The surface covered by this binder consisted of a helical face of the target, an HTH arsR-type domain-containing protein from Actinomycetes, together with neighbouring strands and arginine-bearing loops. The starting design was a minibinder of 66 residues. All structures and outcomes here were computed, and binding was never measured.

Target sequence: MTMIPVVDNAPFEVADGHAALFHALSEPTRLALLQHLSTGEHRVRGLVEHMHLAQSTVSKHLACLRDCGLVTVRTEGRASWFALADPARLTDLLETAETLLAASGASLSLKAHCDHAELEEGEL

Starting binder sequence: LKAIIKLKKKIIEVLKQYENDGSYRLAYYAAEIEYHEMFEDEDDDGVPSEEEFKYYFELAYKLRKQ

The predicted pose of the binder on its target:
Amino acid sequence: MTMIPVVDNAPFEVADGHAALFHALSEPTRLALLQHLSTGEHRVRGLVEHMHLAQSTVSKHLACLRDCGLVTVRTEGRASWFALADPARLTDLLETAETLLAASGASLSLKAHCDHAELEEGEL
Amino acid sequence: LKAIIKLKKKIIEVLKQYENDGSYRLAYYAAEIEYHEMFEDEDDDGVPSEEEFKYYFELAYKLRKQ
């Protein structure tokens, strides 16, 4: 576990949980999974079909999202159904992020931002 | 039975994705998802139980740290 130093007089606090949450949200595939789940519960099989990715890749991303509390899972029979844990709070977070992007005036692109790291944006 | 063998192979495959520094919880969640998907269409007979899945996951996880 990485310890984040305390900064005196800061207007907000940060912790490992903030880093983990933003790490989970920084991956385009995980954002797409969250967007699919915003329409309701989905079986893993359904998510795999929507994403056009290997099942093991989807499972790994879902495990990450579950671990940071962004999604929940319930089992019905032997099927796993995933849903957003808190759709309203996730929506608020993403809307605030959009406001930050708009205020900066930046035309941010993941490829342009990461010179030596290419994130897979999907075969668009 | 072949179901147990398939499950054990899947668990090892998942653990390889986390071999450098994977959280137990992340590896367990990923393996659990695969376990449910692997047997989703199977009849109840012969499907490993959740307790059997946990047992084989724990064993594989422990052995990887030796």
């Amino acid at each position: 576990m990485t310890m984040i130093p305390v900064v005196d007089n800061a207007p907000f606090e940060v912790a490992d949980g903030h880093a983990a949450l933003f790490h989970a949200l920084s991956e385009p595939t995980r954002l797409a999974l969250l967007q699919h789940l915003s329409t309701g519960e989905h079986r893993v099989r359904g998510l795999v079909e929507h994403m056009h990715l290997a099942q093991s890749t989807v499972s790994k991303h879902l495990a990450c999202l579950r671990d940071c509390g962004l999604v929940t899972v319930r089992t019905e029979g032997r099927a796993s159904w995933f849903a957003l844990a808190d759709p309203a709070r996730l929506t608020d977070l993403l809307e605030t992020a959009e406001t930050l992007l708009a205020a900066s005036g930046a035309s941010l692109s993941l490829k342009a931002h990461c010179d030596h790291a290419e994130l897979e944006e999907g075969e668009l | 039975l072949k179901a147990i063998i398939k499950l054990k192979k899947k668990i090892i495959e998942v653990l390889k994705q986390y071999e450098n520094d994977g959280s137990y919880r992340l590896a367990y969640y990923a393996a659990e998802i695969e376990y449910h998907e692997m047997f989703e269409d199977e009849d109840d007979d012969g499907v490993p139980s959740e307790e059997e899945f946990k047992y084989y996951f724990e064993l594989a996880y422990k052995l990887r740290k030796q």

In the starting model, the binder's second helix laid Tyr29 against target Ala63, Arg66 and Asp67, and Ile33 against target Val44, Ser59, Leu62 and Phe82. The acidic loop that followed met the target's Arg43, Arg45 and Arg78. Each variant was made by swapping binder residues in the running best, the top design up to that point, and swaps were carried forward only where stated.

Binding-wise, the A30S variant was predicted to be improved. Ala30, on the second helix, had grazed target Ser59 and Ala63, and serine kept those light contacts while also reaching Lys60. A small hydroxyl group may have suited these partly polar surroundings, although no new hydrogen bond appeared. A30S was carried forward.

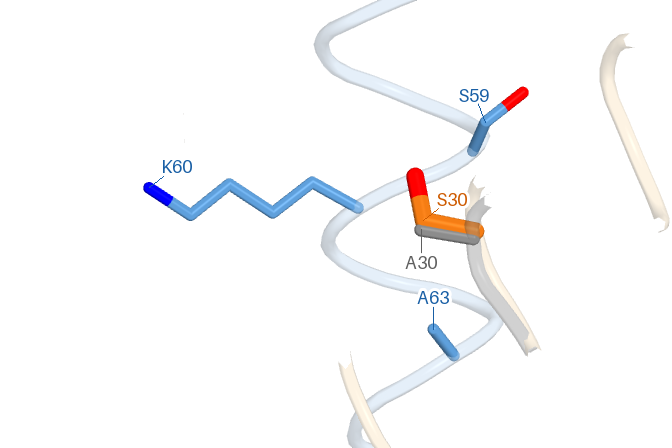
A30S is shown beside target Ser59, Lys60 and Ala63, with the old side chain in gray, the new one in orange and target residues in blue. These views use one predicted model apiece and draw its polar contacts as dashes; the discussion ignores those that don't recur across predictions.

The H36E variant's modelled affinity was far lower than that of the running best. On the second helix, glutamate hydrogen-bonded to target Ser80 just as histidine had. Elsewhere, binder Ile33 gained packing against target Ala63, while binder Glu34 lost its packing against Gln55. These modest shifts did not explain so large a drop.

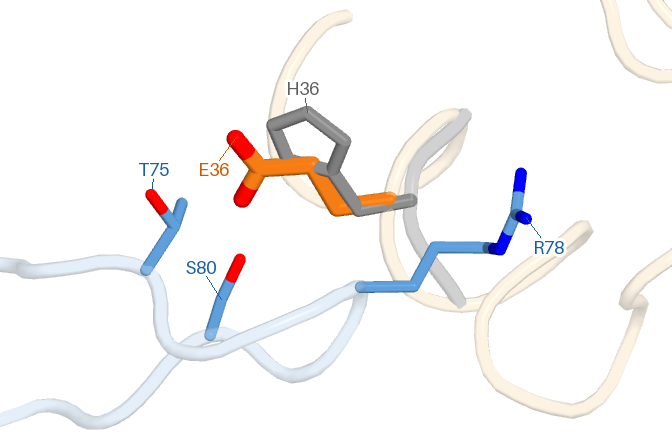
H36E is shown with target Thr75, Arg78 and Ser80.

The sequence containing Q17E was computed to bind with about the same tightness. Gln17, on the first helix, had hydrogen-bonded through its backbone to target Lys60, whereas glutamate only brushed that lysine. Placing an acid near a positive charge did not produce a salt bridge.

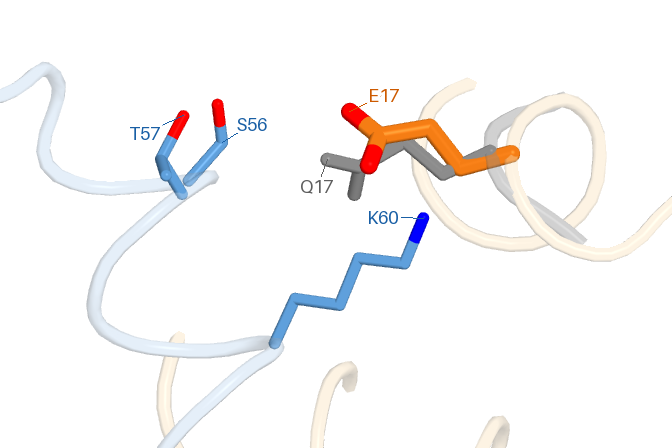
Q17E is shown with target Ser56, Thr57 and Lys60.

For predicted binding, E34H was detrimental. From the second helix, Glu34 had packed against and hydrogen-bonded to both Gln55 and Ser59 of the target. Histidine held on to Gln55 and leaned against Ser56 but let go of Ser59, suggesting that the flexible carboxylate bridged the original partners better than a ring could.

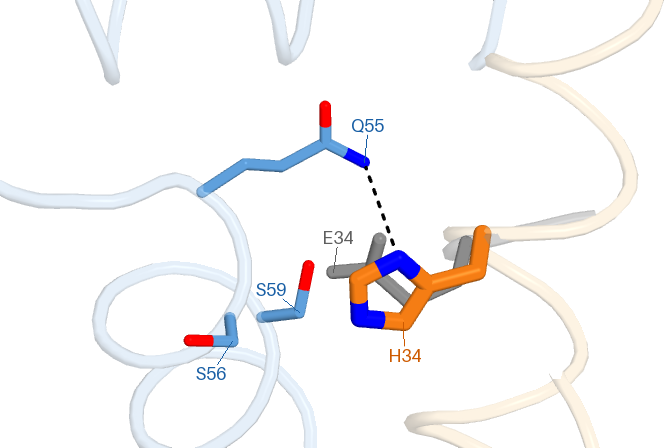
E34H is shown with target Gln55, Ser56 and Ser59.

Following L26F+I33W, the target was expected to be bound far worse than by the running best. Leu26 had rested against target Asp67, and Ile33 against the largely hydrophobic patch around Val44, Leu62 and Phe82. With both helix positions enlarged, the binder could no longer be placed reliably. Tryptophan may have overfilled the patch, but neither swap was tried alone.

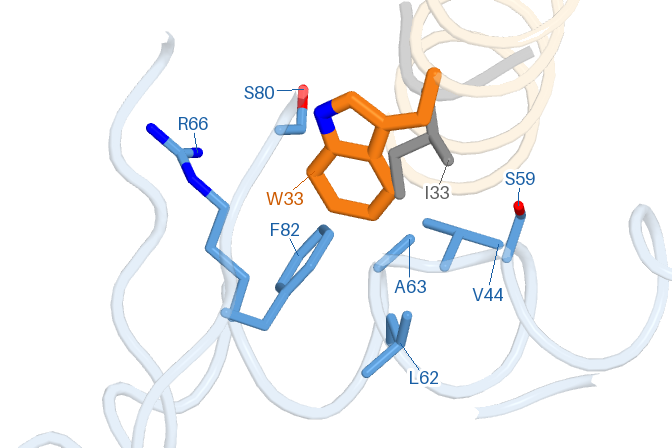
I33W is shown with target residues including Val44, Ser59, Leu62 and Phe82.

In terms of modelled binding, the S30N+H36Y variant was impaired. Asn30 pressed more closely on target Ser59 and Lys60 than serine had, and Tyr36 exchanged the hydrogen bond to target Ser80 for packing against Thr75. Binder Gln17 also lost its backbone bond to Lys60, and binder Glu34 its packing against Gln55. Either swap could have been responsible.

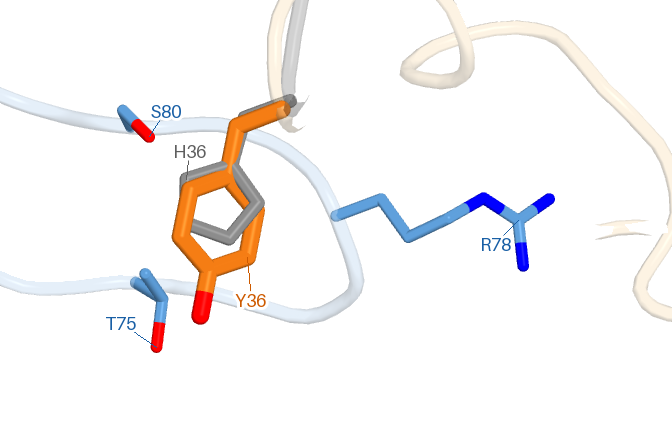
H36Y is shown with target Thr75, Arg78 and Ser80.

The Y35F variant's computed affinity seemed about the same as that of the running best. Neither ring made a lasting contact with the target from this second-helix position, which probably explained why the hydroxyl group was dispensable.

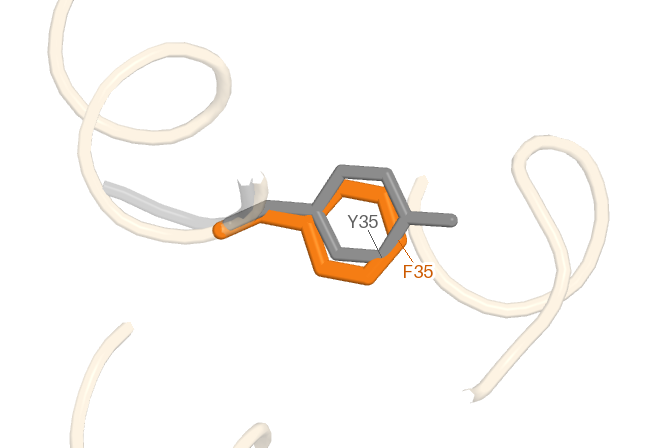
Y35F is shown with no target residue near enough to draw.

The sequence containing S30A+D44P was predicted to bind more loosely. Alanine gave up the light contact with target Lys60, while in the binder's loop, proline replaced Asp44's salt bridge to target Arg78 with a glancing touch. Alanine had already fared worse than serine at position 30, so any added cost of losing the salt bridge remained uncertain.

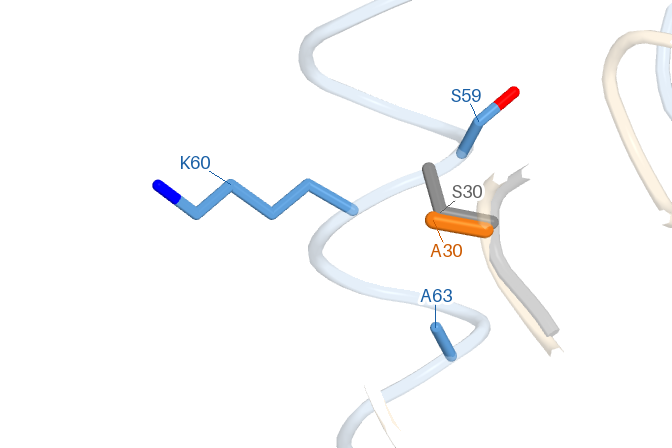
S30A is shown with target Ser59, Lys60 and Ala63.

For binding in the model, E37D was detrimental. Glu37, late in the second helix, had packed against target Val44 and Gln55. The shorter aspartate stayed against Gln55, hydrogen-bonded to it, and gained a salt bridge and a backbone hydrogen bond to target Arg45, but lost Val44. Binder Glu40 also gained packing against target Arg43. The nonpolar contact afforded by glutamate's extra methylene may have outweighed all these additions.

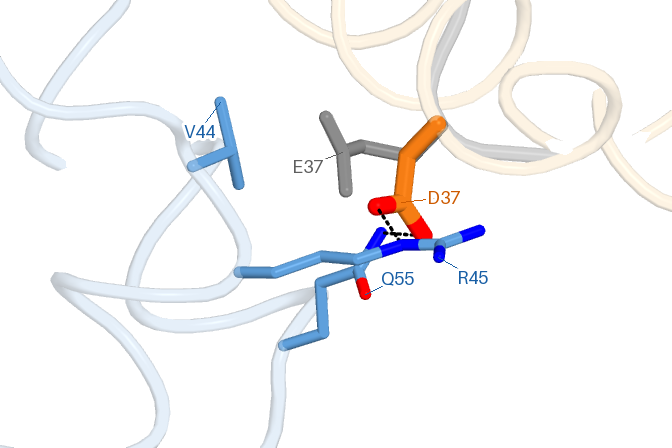
E37D is shown with target Val44, Arg45 and Gln55.

After E40K, the target was predicted to be bound far worse than by the running best. The loop residue Glu40 had formed a salt bridge with target Arg43 and lain against Ala79. With lysine there, no dependable binding arrangement emerged, plausibly because a positive charge now faced an arginine-rich surface.

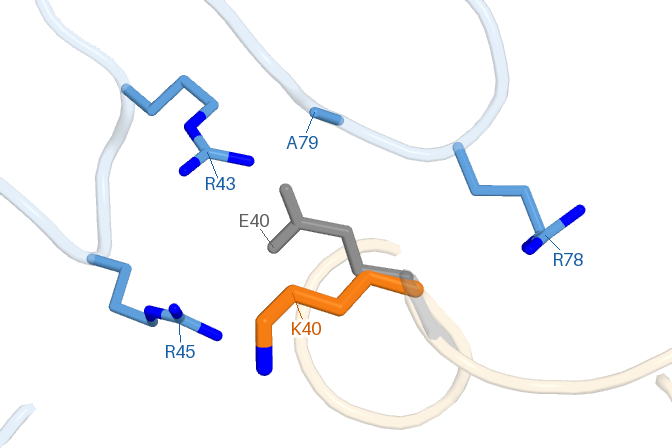
E40K is shown with target Arg43, Arg45, Arg78 and Ala79.

Binding-wise, the D41Y variant was computed to be impaired. Asp41, in the same loop, had made a salt bridge with target Arg45. Tyrosine packed against that arginine and hydrogen-bonded to both it and Arg43, but these neutral contacts apparently could not replace the charge pair.

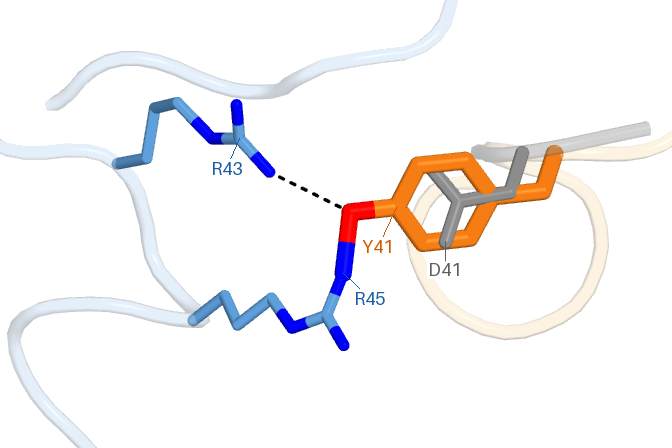
D41Y is shown with target Arg43 and Arg45.

The L26E variant's predicted affinity was higher than that of the running best. Early in the second helix, leucine had packed against target Asp67, and glutamate reached Cys64 as well. Binder Arg25 gained a hydrogen bond to the backbone of Asp67, and binder Gln17 settled against target Lys60. These gains may have offset the normally unfavorable closeness of two acids, the new glutamate and Asp67. L26E joined A30S in the running best.

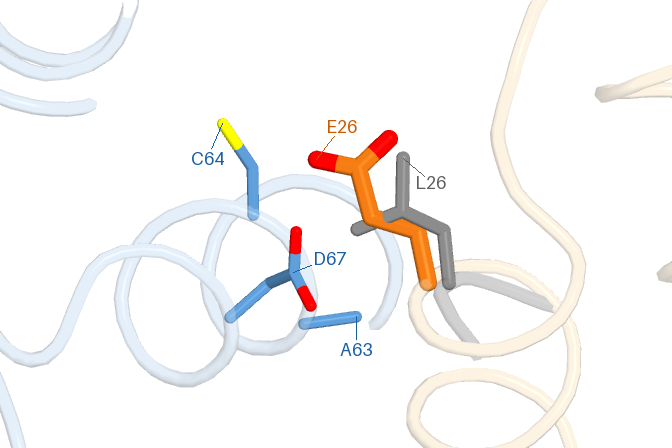
L26E is shown with target Ala63, Cys64 and Asp67.

The sequence containing Y29W+E37D bound far more loosely in the model. Tryptophan covered target Ala63, Arg66 and Asp67, as tyrosine had. Asp37 again traded target Val44 for polar bonds to Arg45 and Gln55, and neither it nor binder Glu34 now packed against Gln55. The drop exceeded that seen earlier with E37D alone, hinting that tryptophan added a cost that its contacts did not reveal.

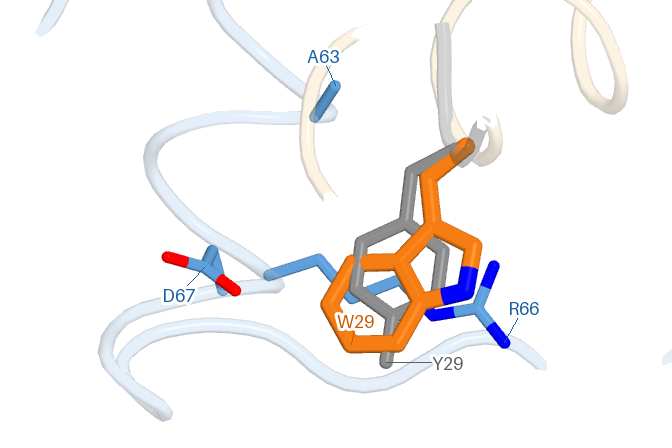
Y29W is shown with target Ala63, Arg66 and Asp67.

For computed binding, Y29H+V47S was strongly detrimental. The smaller histidine ring kept target Ala63 and Arg66 but lost Asp67, and in the loop, Ser47 hydrogen-bonded to target Arg78 where valine had packed against it. Binder Gln17 and Ile33 gained contacts with target Ser56 and Ala63, respectively. Reduced packing at either swapped position could have caused the decline.

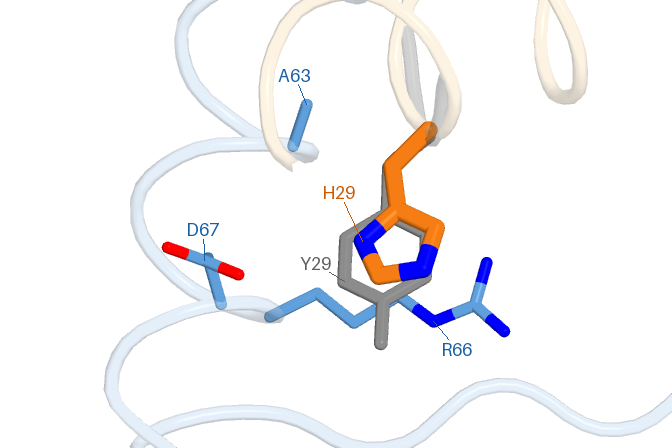
Y29H is shown with target Ala63, Arg66 and Asp67.

Following R25E+Y29L, the target was expected to be held far more weakly. Arg25 had gripped target Asp67 through a salt bridge and a hydrogen bond to its backbone, whereas glutamate scarcely reached it. Leu29 retained tyrosine's partners, and binder Glu34 lost its packing against target Gln55. The broken charge pair was a plausible cause, though its effect could not be separated from the loss of the aromatic ring.

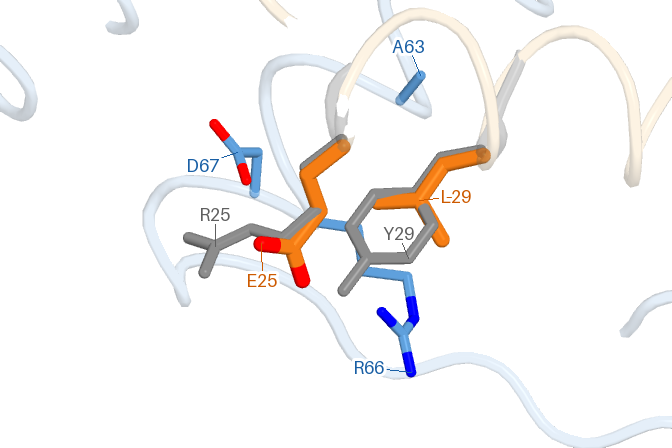
R25E+Y29L is shown with target Ala63, Arg66 and Asp67.

As to predicted binding, the S30V variant was impaired. Valine packed against target Ser59, Lys60 and Ala63, which serine had only skimmed. However, binder Gln17 lost its backbone bond to Lys60, and binder Tyr18 and Glu34 lost their packing against Lys60 and Ser59, respectively. The branched side chain seemed to crowd out its neighbours, as asparagine may have done earlier.

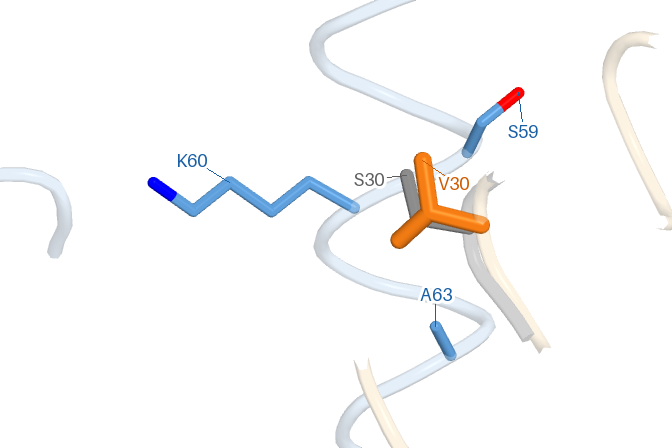
S30V is shown with target Ser59, Lys60 and Ala63.

The D43N variant's modelled affinity was about level with that of the running best. Both aspartate and asparagine made only marginal contact with target Arg78. Unlike binder Glu40 and Asp41, this loop acid had no salt bridge to lose, which probably made its charge expendable.

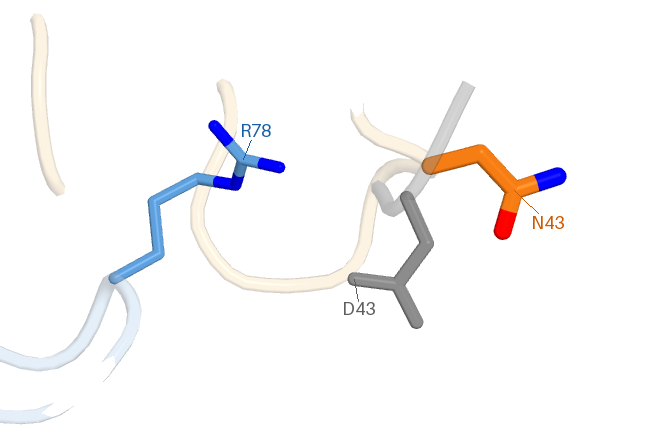
D43N is shown with target Arg78.

The sequence containing H36R+D43P was predicted to bind more tightly. Arg36 lay against target Thr75 in place of histidine's hydrogen bond to Ser80, while Pro43, like aspartate, just grazed target Arg78. The backbone of binder Phe39 regained a hydrogen bond to Arg78 seen in the starting model. Arginine's long side chain may have suited the target's strand, or proline may have steadied the loop, but neither was tested alone. Both swaps were kept.

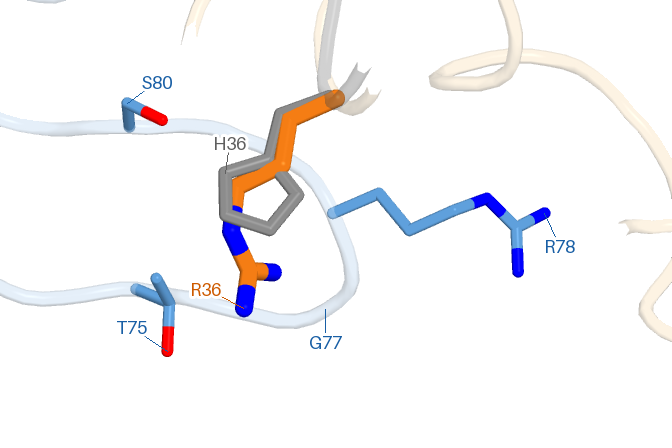
H36R is shown with target Thr75, Gly77, Arg78 and Ser80.

The best design overall carried L26E+A30S+H36R+D43P. It was predicted to bind far better than the starting design, and its interface was modelled with confidence.

Final binder sequence: LKAIIKLKKKIIEVLKQYENDGSYREAYYSAEIEYREMFEDEPDDGVPSEEEFKYYFELAYKLRKQ

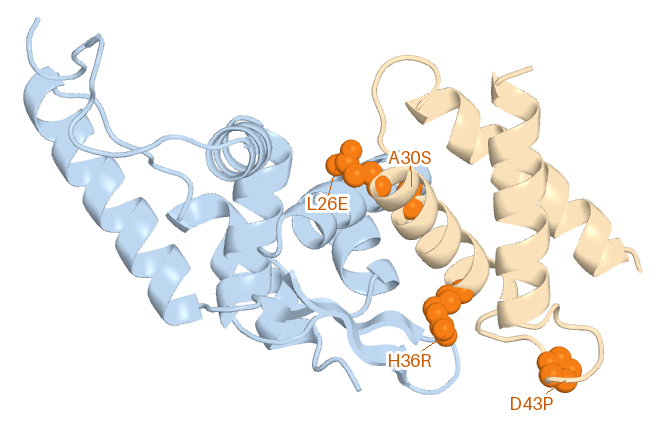
The whole final complex is shown with the target in pale blue, the binder in pale orange and the side chains that differ from the start as orange spheres.

Taken together, the predictions favored a closely fitted helix followed by an acidic loop. On the binder's helix, they favored Arg25 paired with target Asp67, Tyr29 across target Ala63, Arg66 and Asp67, and Ile33 on the hydrophobic patch, although these positions were changed only in double swaps. Single swaps supported a small, polar serine at binder position 30 and glutamates at 26, 34 and 37, reaching target Cys64, Ser59 and Val44, respectively. Binder Tyr18 against target Lys60 and binder Glu32 paired with target Arg66 also formed part of the interface but were never varied.

In the binder's loop, the predictions favored acids at 40 and 41, and less certainly at 44, to meet target Arg43, Arg45 and Arg78, with Val47 resting against Arg78. Position 43 did not need its charge, and proline there was favored in combination with arginine at 36. The models disfavored a positive charge at 40, glutamate at 36, extra bulk at 30, a shorter acid at 37, the rings tried at 34 and 41, and the pair of aromatics at 26 and 33. Added contacts often failed to improve predicted binding when they displaced existing packing or a salt bridge.